Variants of a minibinder against a DUF2087 domain-containing protein

The target is a bacterial DUF2087 domain-containing protein.

Target sequence: MSRTPLPLNAGDISAFARSLRSQLADCERTPSHVELLNMLARSAGCRNFQHLRAQLVARDQLDGPKPTPAPVDYVQVRRLARLFDASGHLLRWPTKFSQRAPCLWVLWSRIPPRQTFTEKQINELLLANHLFGDHALLRRELYDNGLVTRSMDCREYRRIERQPPPGACALIRHLGTRTQPERIKQGHSPCPRREDATVMRQADSSLLTPEAETPNQRV

Starting binder sequence: SFEEKQEEAFEEAYEIMRDFNKRGLRNSEEYKEFLKLWDMLEDIENEEDFEEFEILFEAFKKKYNQ

The two are predicted to dock like this:
């Protein structure tokens, strides 16, 4: 039976640290594992560790179990977002290899799903979404990274439907909320990370909703 | 703070990047130098990093001066 991780949310790190320091100052020796768990829980605003656990159990009972999301490196997302202008156009092809796939996922999110495109049509879409005039590079990178398919005669392209990594999803969502009201008004989420409102999590693992409607989180 | 200076530098770098794209200078040696400066700007973690970047960025801008 696998153990479910118990998350800790400190809220205010300074207040958390003051509470923890105060509790440690009352200790004559290194606290035991259980004592430390209780100190951490108190510093996070719970009465003790059992209270923290009870909160999570009650939440799961009310809302249903949630899968543990993979962590997102928001510093990296912020750096990646700087590669795009206010209208969401890619400004340059990044020299850092780690930045390339996330940029390709953004472009992927702008290709209409489950449609066939000619090479000319995909080129025009790419030209409309970047500012440095190298659609041939971008088309090749999308294919090489397994984000689009190409027919055997190289005349037809389609978007490959699969879930972007969590960091790419965060980037896509962020760019979708930028100051282009027309994109926001469409209500279309480019990232299919949305959980179906009525569908259980296990049912989603192999059946990705094509036009997944993510509630807009207006920030 | 160096974070505020970093963000101000990015605002200026965006305008320079847009100018490079508008002029179609993507293959120029100046563009390649600018991309290295952009990456350096992204990696600033303290005041000393920013000071090193600023010396190179100001020198670049004098050469580019468009």
């Amino acid at each position: 039976m696998s153990r479910t991780p118990l998350p800790l949310n400190a809220g205010d790190i300074s207040a958390f640290a003051r509470s923890l320091r105060s509790q440690l100052a009352d200790c004559e020796r290194t606290p035991s594992h259980v004592e430390l768990l209780n100190m951490l829980a108190r510093s996070a605003g719970c009465r003790n560790f059992q209270h923290l656990r009870a909160q999570l159990v009650a939440r799961d009972q009310l809302d249903g179990p949630k899968p543990t999301p993979a962590p997102v490196d928001y510093v990296q997302v912020r750096r990646l977002a700087r590669l795009f202008d206010a209208s969401g156009h890619l400004l340059r092809w990044p020299t850092k290899f780690s930045q390339r796939a996330p940029c390709l996922w953004v472009l992927w999110s702008r290709i209409p799903p489950r449609q066939t495109f000619t090479e000319k049509q995909i080129n025009e879409l790419l030209l409309a979404n970047h500012l440095f005039g190298d659609h041939a590079l971008l088309r090749r990178e999308l294919y090489d990274n397994g984000l689009v398919t190409r027919s055997m005669d190289c005349r037809e392209y389609r978007r490959i439907e699969r879930q972007p990594p969590p960091g790419a999803c965060a980037l896509i969502r962020h760019l979708g909320t930028r100051t282009q009201p027309e994109r926001i008004k469409q209500g279309h989420s480019p990232c299919p990370r949305r959980e179906d409102a009525t569908v259980m999590r296990q049912a989603d693992s192999s059946l990705l909703t094509p036009e997944a409607e993510t509630p807009n989180q207006r920030v | 703070s160096f974070e505020e200076k970093q963000e101000e530098a990015f605002e200026e770098a965006y305008e320079i990047m847009r100018d490079f794209n508008k002029r179609g200078l993507r293959n120029s040696e100046e563009y390649k130098e600018f991309l290295k400066l952009w990456d350096m700007l992204e990696d600033i973690e303290n005041e000393e990093d920013f000071e090193e970047f600023e010396i190179l960025f100001e020198a670049f801008k004098k050469k580019y001066n468009q």

Every structure and every change in binding described here was computed by a model; none was measured in an experiment.

1. For the N21H variant, the interface with the target was predicted to bind worse than that of the baseline, here the starting design. Residue 21 sits on the binder's first helix. In the baseline, the N21 side chain hydrogen-bonded to the backbone of the target's L91 and lay against the target's L131. With H21 the model did not settle on a trustworthy arrangement, so there were no new contacts to compare with the old ones. Both side chains are polar, and the contacts alone do not explain the drop. N21 stayed in the baseline.

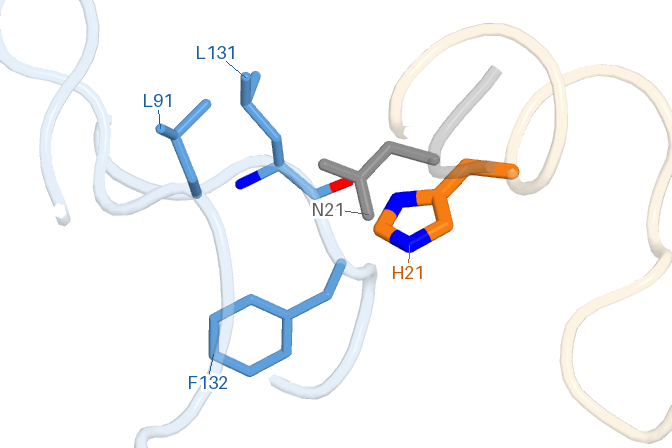
Close-up of N21H near the target's L91, L131 and F132, with the old side chain in gray, the new one in orange and the target's residues in blue. Throughout, dashed lines are the polar contacts of just the one model drawn; only those that persist from model to model count as bonds in the text.

2. Seemingly, the variant carrying L35F and E42M had a much lower predicted affinity for the target than the baseline. Both positions are on the binder's second helix. L35 had rested against the target's R92, while E42 had formed a salt bridge with K96 and a hydrogen bond with Q99. No reliable placement emerged for either new side chain. One likely factor is that methionine carries no charge, so it could not replace glutamate's attraction to a basic lysine. Phenylalanine is also bulkier than leucine, and because the two mutations were made together, their shares of the loss cannot be separated. Neither was kept.

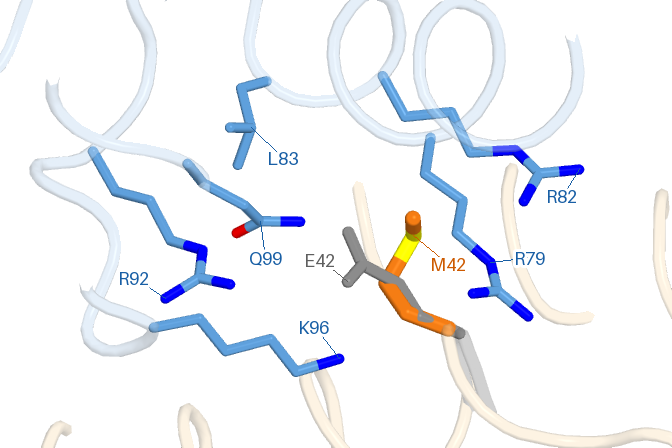
Close-up of E42M, laid onto the earlier design's pose, near the target's R79, R82, L83, R92, K96 and Q99.

3. Effect on affinity, L35V: strongly beneficial, according to the prediction. This mutation returned to position 35 on the second helix, this time with a smaller side chain. V35 still touched the target's R92, as L35 had. Nearby, the binder's E42 gave up its salt bridge with K96 and lay against R79 instead. Valine may simply fit better than leucine in the space beside R92, but the listed contacts changed too little to account for so large a gain. V35 became part of the baseline.

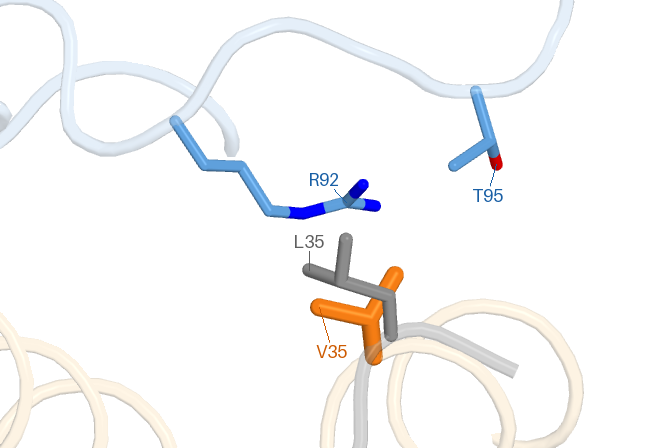
Close-up of L35V near the target's R92 and T95.

4. Relative to the baseline, M17A together with D43N made the predicted interaction with the target much weaker. M17, on the first helix, had covered parts of the target's L91 and R92; D43, on the second helix, had paired its negative charge with the positive charge of K96. The model was not confident about where A17 or N43 would lie. A plausible reading is that alanine was too small to replace methionine's greasy contact and that neutral asparagine could not hold a salt bridge. Since the mutations were tested as a pair, either or both could be responsible. The baseline kept M17 and D43.

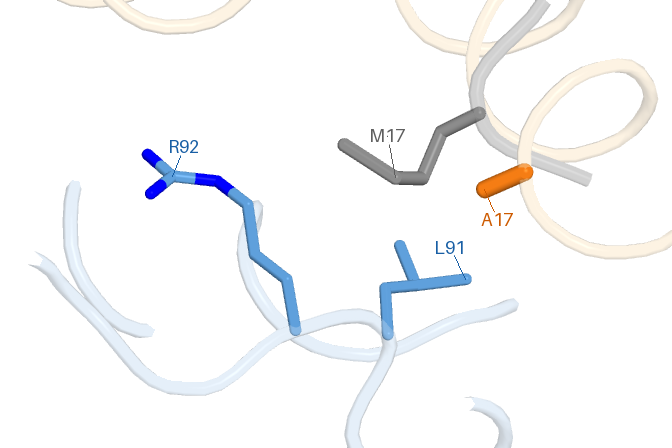
Close-up of M17A near the target's L91 and R92.

5. Introducing R18K into the baseline left its predicted grip on the target about the same. R18 is on the first helix, where it had formed a salt bridge with the target's D85. K18 lost that pairing and only grazed L91. Lysine keeps the positive charge, but the contact itself was gone, which suggests that the R18–D85 salt bridge had contributed little to the predicted binding. With no gain to justify the change, R18 remained in the baseline.

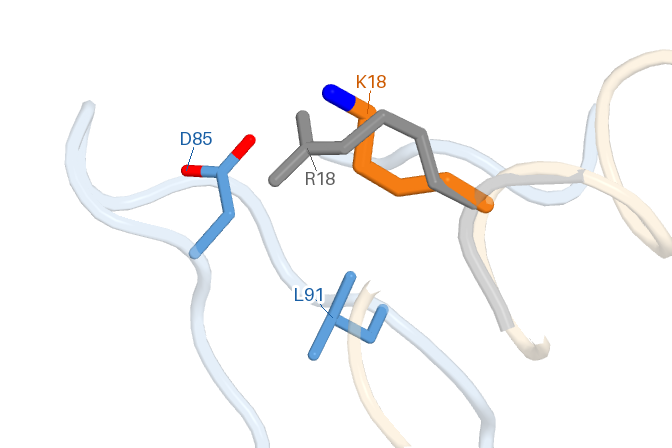
Close-up of R18K near the target's D85 and L91.

6. For the N21E variant, the interface with the target was predicted to bind far worse. The neutral N21 had hydrogen-bonded to the backbone of the target's L91 and rested on L131. The model gave no dependable position for E21. Glutamate brings a negative charge to a spot lined by the hydrophobic side chains of L91, L131 and F132, and burying a charge beside such residues is usually costly. That is a reasonable inference, though no contacts of E21 could be examined to confirm it. N21 was retained.

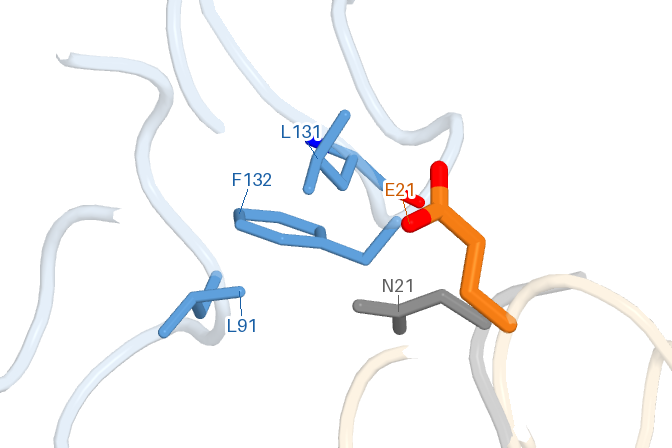
Close-up of N21E, laid onto the earlier design's pose, near the target's L91, L131 and F132.

7. Seemingly, the F10L variant's affinity for the target was much lower than the baseline's, as the model predicted it. F10 is on the first helix, and its aromatic ring had lain against the target's R82. For L10, the model could not offer a firm pose. Leucine is also hydrophobic, but it lacks an aromatic ring, which can interact favorably with arginine's positive charge. Losing that interaction may explain the penalty. F10 stayed in place.

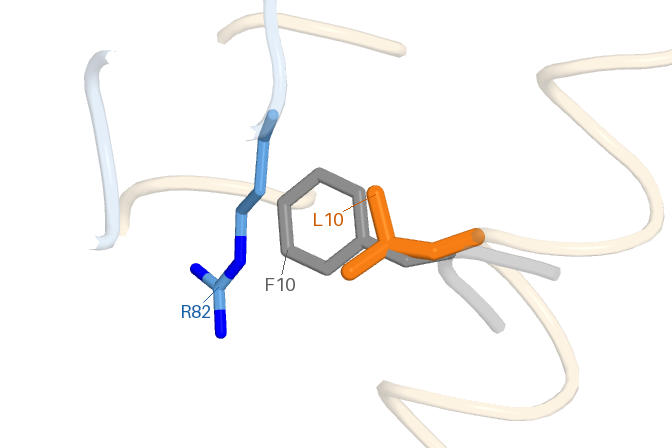
Close-up of F10L near the target's R82.

8. Effect on affinity, E42D: beneficial, by the model's estimate. In the baseline, E42 on the second helix had touched the target's R79, and its backbone had hydrogen-bonded to the same residue. D42 kept both interactions and added a salt bridge with R82. Aspartate carries the same negative charge as glutamate on a shorter side chain, and here the shorter acid seems to have been better placed to pair with a basic neighbor. D42 entered the baseline.

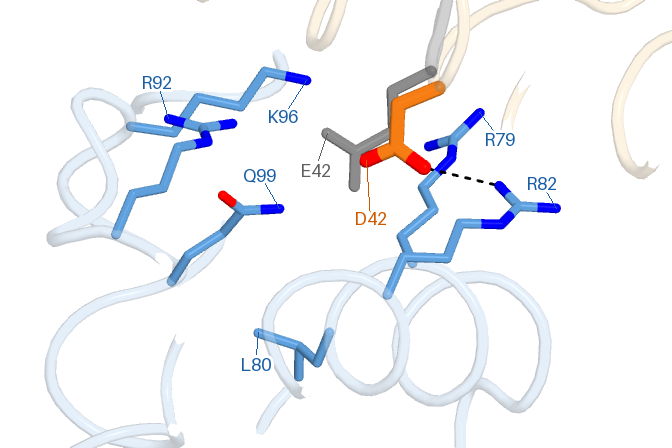
Close-up of E42D near the target's R79, L80, R82, R92, K96 and Q99.

9. Relative to the baseline, M17I made the predicted interaction with the target stronger. I17 covered the same two target residues as M17 had, L91 and R92. Around it, the binder's N21 gained a hydrogen bond to the backbone of L131 and W38 came to rest against L83, while Y14 lost its contact with R82. Isoleucine is hydrophobic and still sizable, so it could preserve the greasy contact with L91; its branched shape may have suited the site better than methionine's flexible chain. I17 was carried forward.

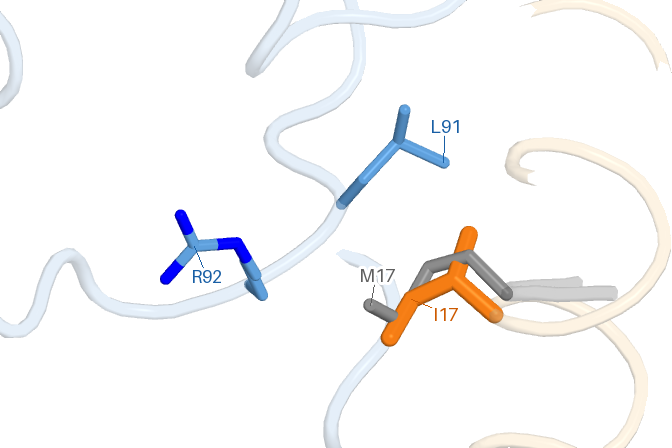
Close-up of M17I near the target's L91 and R92.

10. Introducing N21H into the updated baseline loosened its predicted grip on the target. N21 now hydrogen-bonded to the backbones of both L91 and L131 and lay against L131 and F132. This time the model did place H21: it kept the bond to L91 and the contacts with L131 and F132, but lost the bond to L131. The binder's W38 also shifted, leaving R82 and touching L91. These are modest changes, and they do not clearly explain the result. N21 was kept again.

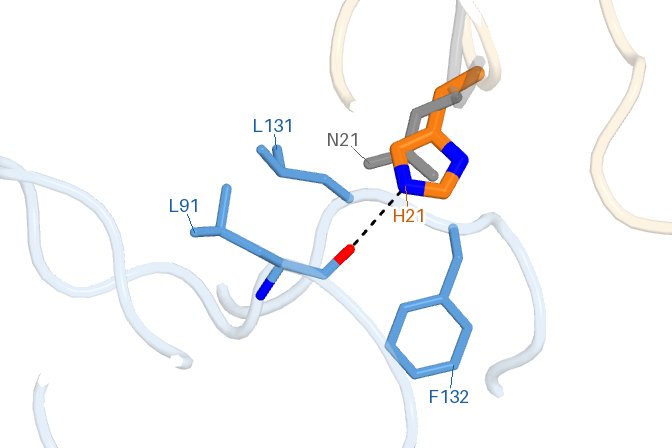
Close-up of N21H, in the updated baseline, near the target's L91, L131 and F132.

11. For the Y31F variant, the interface with the target was predicted to bind far worse. Residue 31 is on the second helix, and Y31 had made only a marginal contact with the target's R92. F31 lay more firmly against R92, yet elsewhere N21 lost its hydrogen bond to the backbone of L131 and W38 lost its contact with L83. The mutation removes only a hydroxyl group, so that polar group presumably mattered, although the contacts do not show how. Y31 stayed.

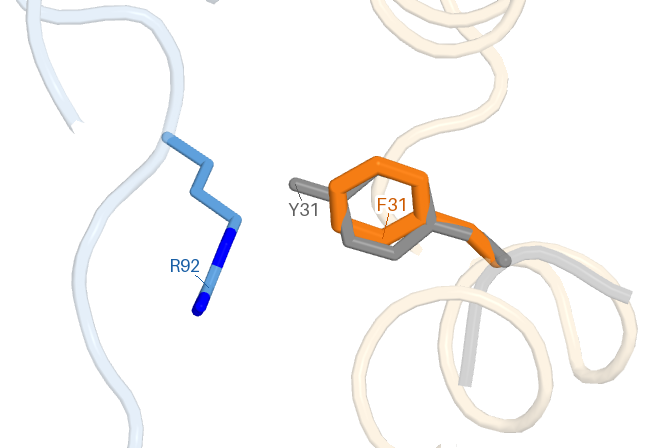
Close-up of Y31F near the target's R92.

12. Seemingly, the F34L variant's predicted affinity for the target was about the same as the baseline's. F34 is on the second helix but had no lasting contact with the target, and neither did L34. Y14 picked up a contact with D85 and W38 one with L91, without a noticeable benefit. Swapping one hydrophobic residue for another away from the interface would be expected to matter little. F34 was left as it was.

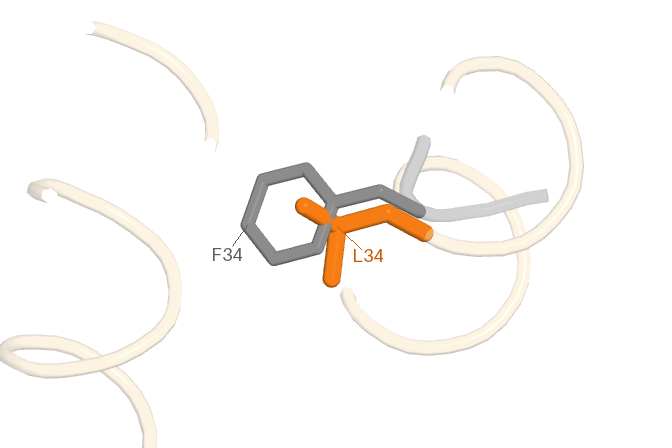
Close-up of F34L, with no target residue close enough to be drawn.

13. Effect on affinity, D39K: strongly detrimental, as predicted. D39, on the second helix, had formed a salt bridge with the target's R92 and rested against K96. No credible pose was found for K39. The mutation replaces a negative charge with a positive one beside two positively charged target residues, so attraction probably gave way to repulsion. D39 remained in the baseline.

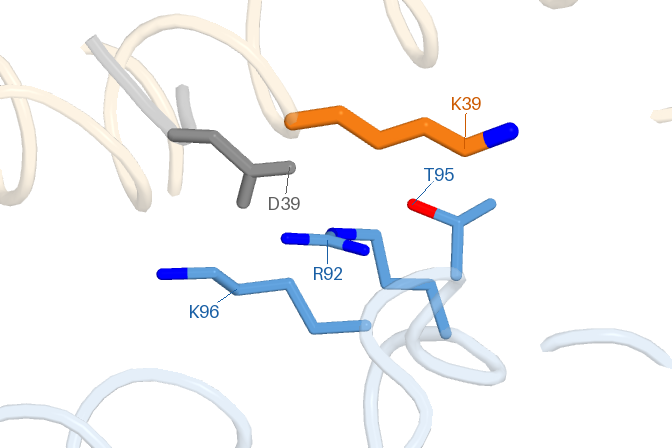
Close-up of D39K near the target's R92, T95 and K96.

14. Relative to the baseline, R18K together with N21Y made the predicted interaction with the target stronger. Before the change, R18 had only brushed D85, while N21 had bonded to the backbones of L91 and L131 and touched L131 and F132. K18 now lay against L131. Y21 kept the hydrogen bond to L91 and the contacts with L131 and F132, but not the bond to L131. Elsewhere, D42 gained a salt bridge with R79, W38 exchanged R82 for L91, and D39 lost its contact with K96. Tyrosine's large aromatic ring may suit the hydrophobic L131 and F132 better than small, polar asparagine does. R18K alone had been neutral in an earlier baseline, but N21Y was not tested alone, so the gain belongs to the pair. Both mutations were carried forward.

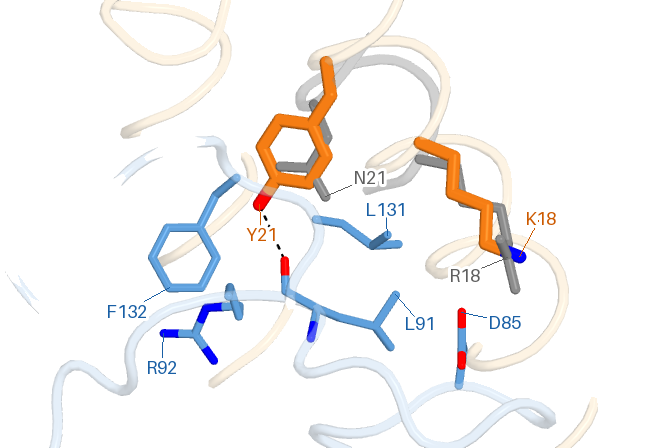
Close-up of N21Y and R18K near the target's D85, L91, R92, L131 and F132.

15. Introducing Y21H and E29A into this baseline greatly loosened its predicted grip on the target. H21 kept the contacts listed for Y21: the hydrogen bond to the backbone of L91 and the packing against L131 and F132. E29, on the second helix, had no steady contact with the target, and neither did A29. The one recorded loss was the salt bridge between D42 and R79. Histidine is smaller and more polar than tyrosine, which may make it a poorer partner for this hydrophobic patch, but the pairing with E29A leaves the cause open. Both mutations were dropped.

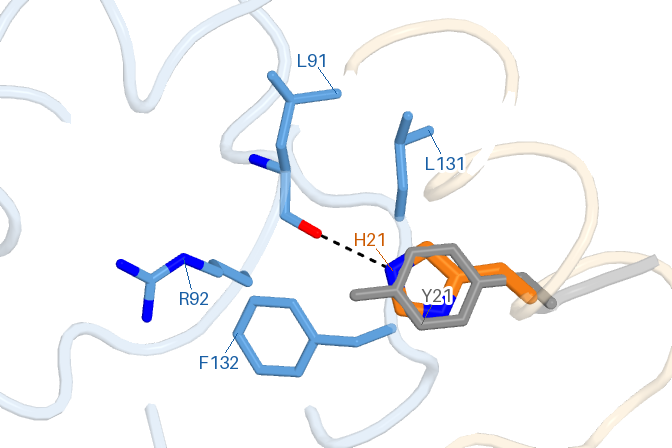
Close-up of Y21H near the target's L91, R92, L131 and F132.

The best design overall was therefore the one from variant 14, which carries M17I, R18K, N21Y, L35V and E42D. It was predicted to bind far better than the starting design, through an interface the model placed with confidence.

Final binder sequence: SFEEKQEEAFEEAYEIIKDFYKRGLRNSEEYKEFVKLWDMLDDIENEEDFEEFEILFEAFKKKYNQ

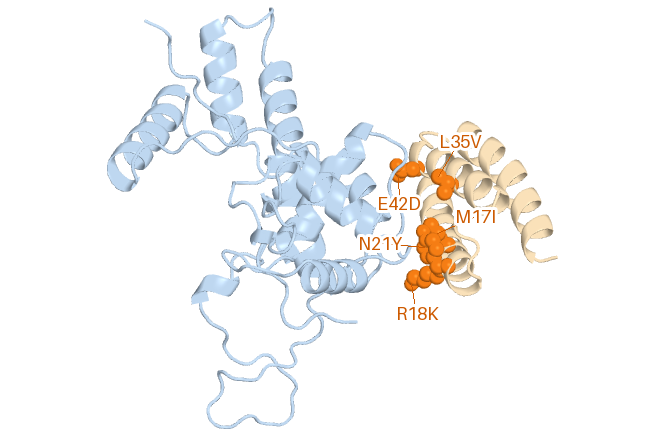
The whole final complex, with the target in pale blue, the binder in pale orange and the side chains that differ from the start as orange spheres.

What this target wants from a binder, as far as the predictions show, is negative charge on one helix and well-fitted hydrophobic or aromatic side chains on the other. On the second helix, the acids at positions 39, 42 and 43 face the target's R79, R82, R92 and K96. The predictions favor aspartate at 42 over glutamate and argue strongly against lysine at 39. Losing the charge at 42 or 43 also coincided with large drops, but only alongside other mutations.

On the first helix, they favor an aromatic ring at 10, beside R82, and isoleucine at 17, against L91 and R92. Alanine at 17 looks too small, though it was tested only with D43N. At 21, near L91, L131 and F132, tyrosine looks best, with the reservation that it arrived with R18K. Glutamate did badly there, and histidine also fell short, for reasons the contacts leave unclear.

At 35, beside R92, a compact valine is favored over leucine; phenylalanine was tried only together with E42M. Tyrosine at 31 is worth keeping despite its slight contact. Position 18 tolerated either arginine or lysine, and position 34 either phenylalanine or leucine. E7, Y14, R26 and W38 also touch the target in the final model, but none was mutated, so their importance remains untested.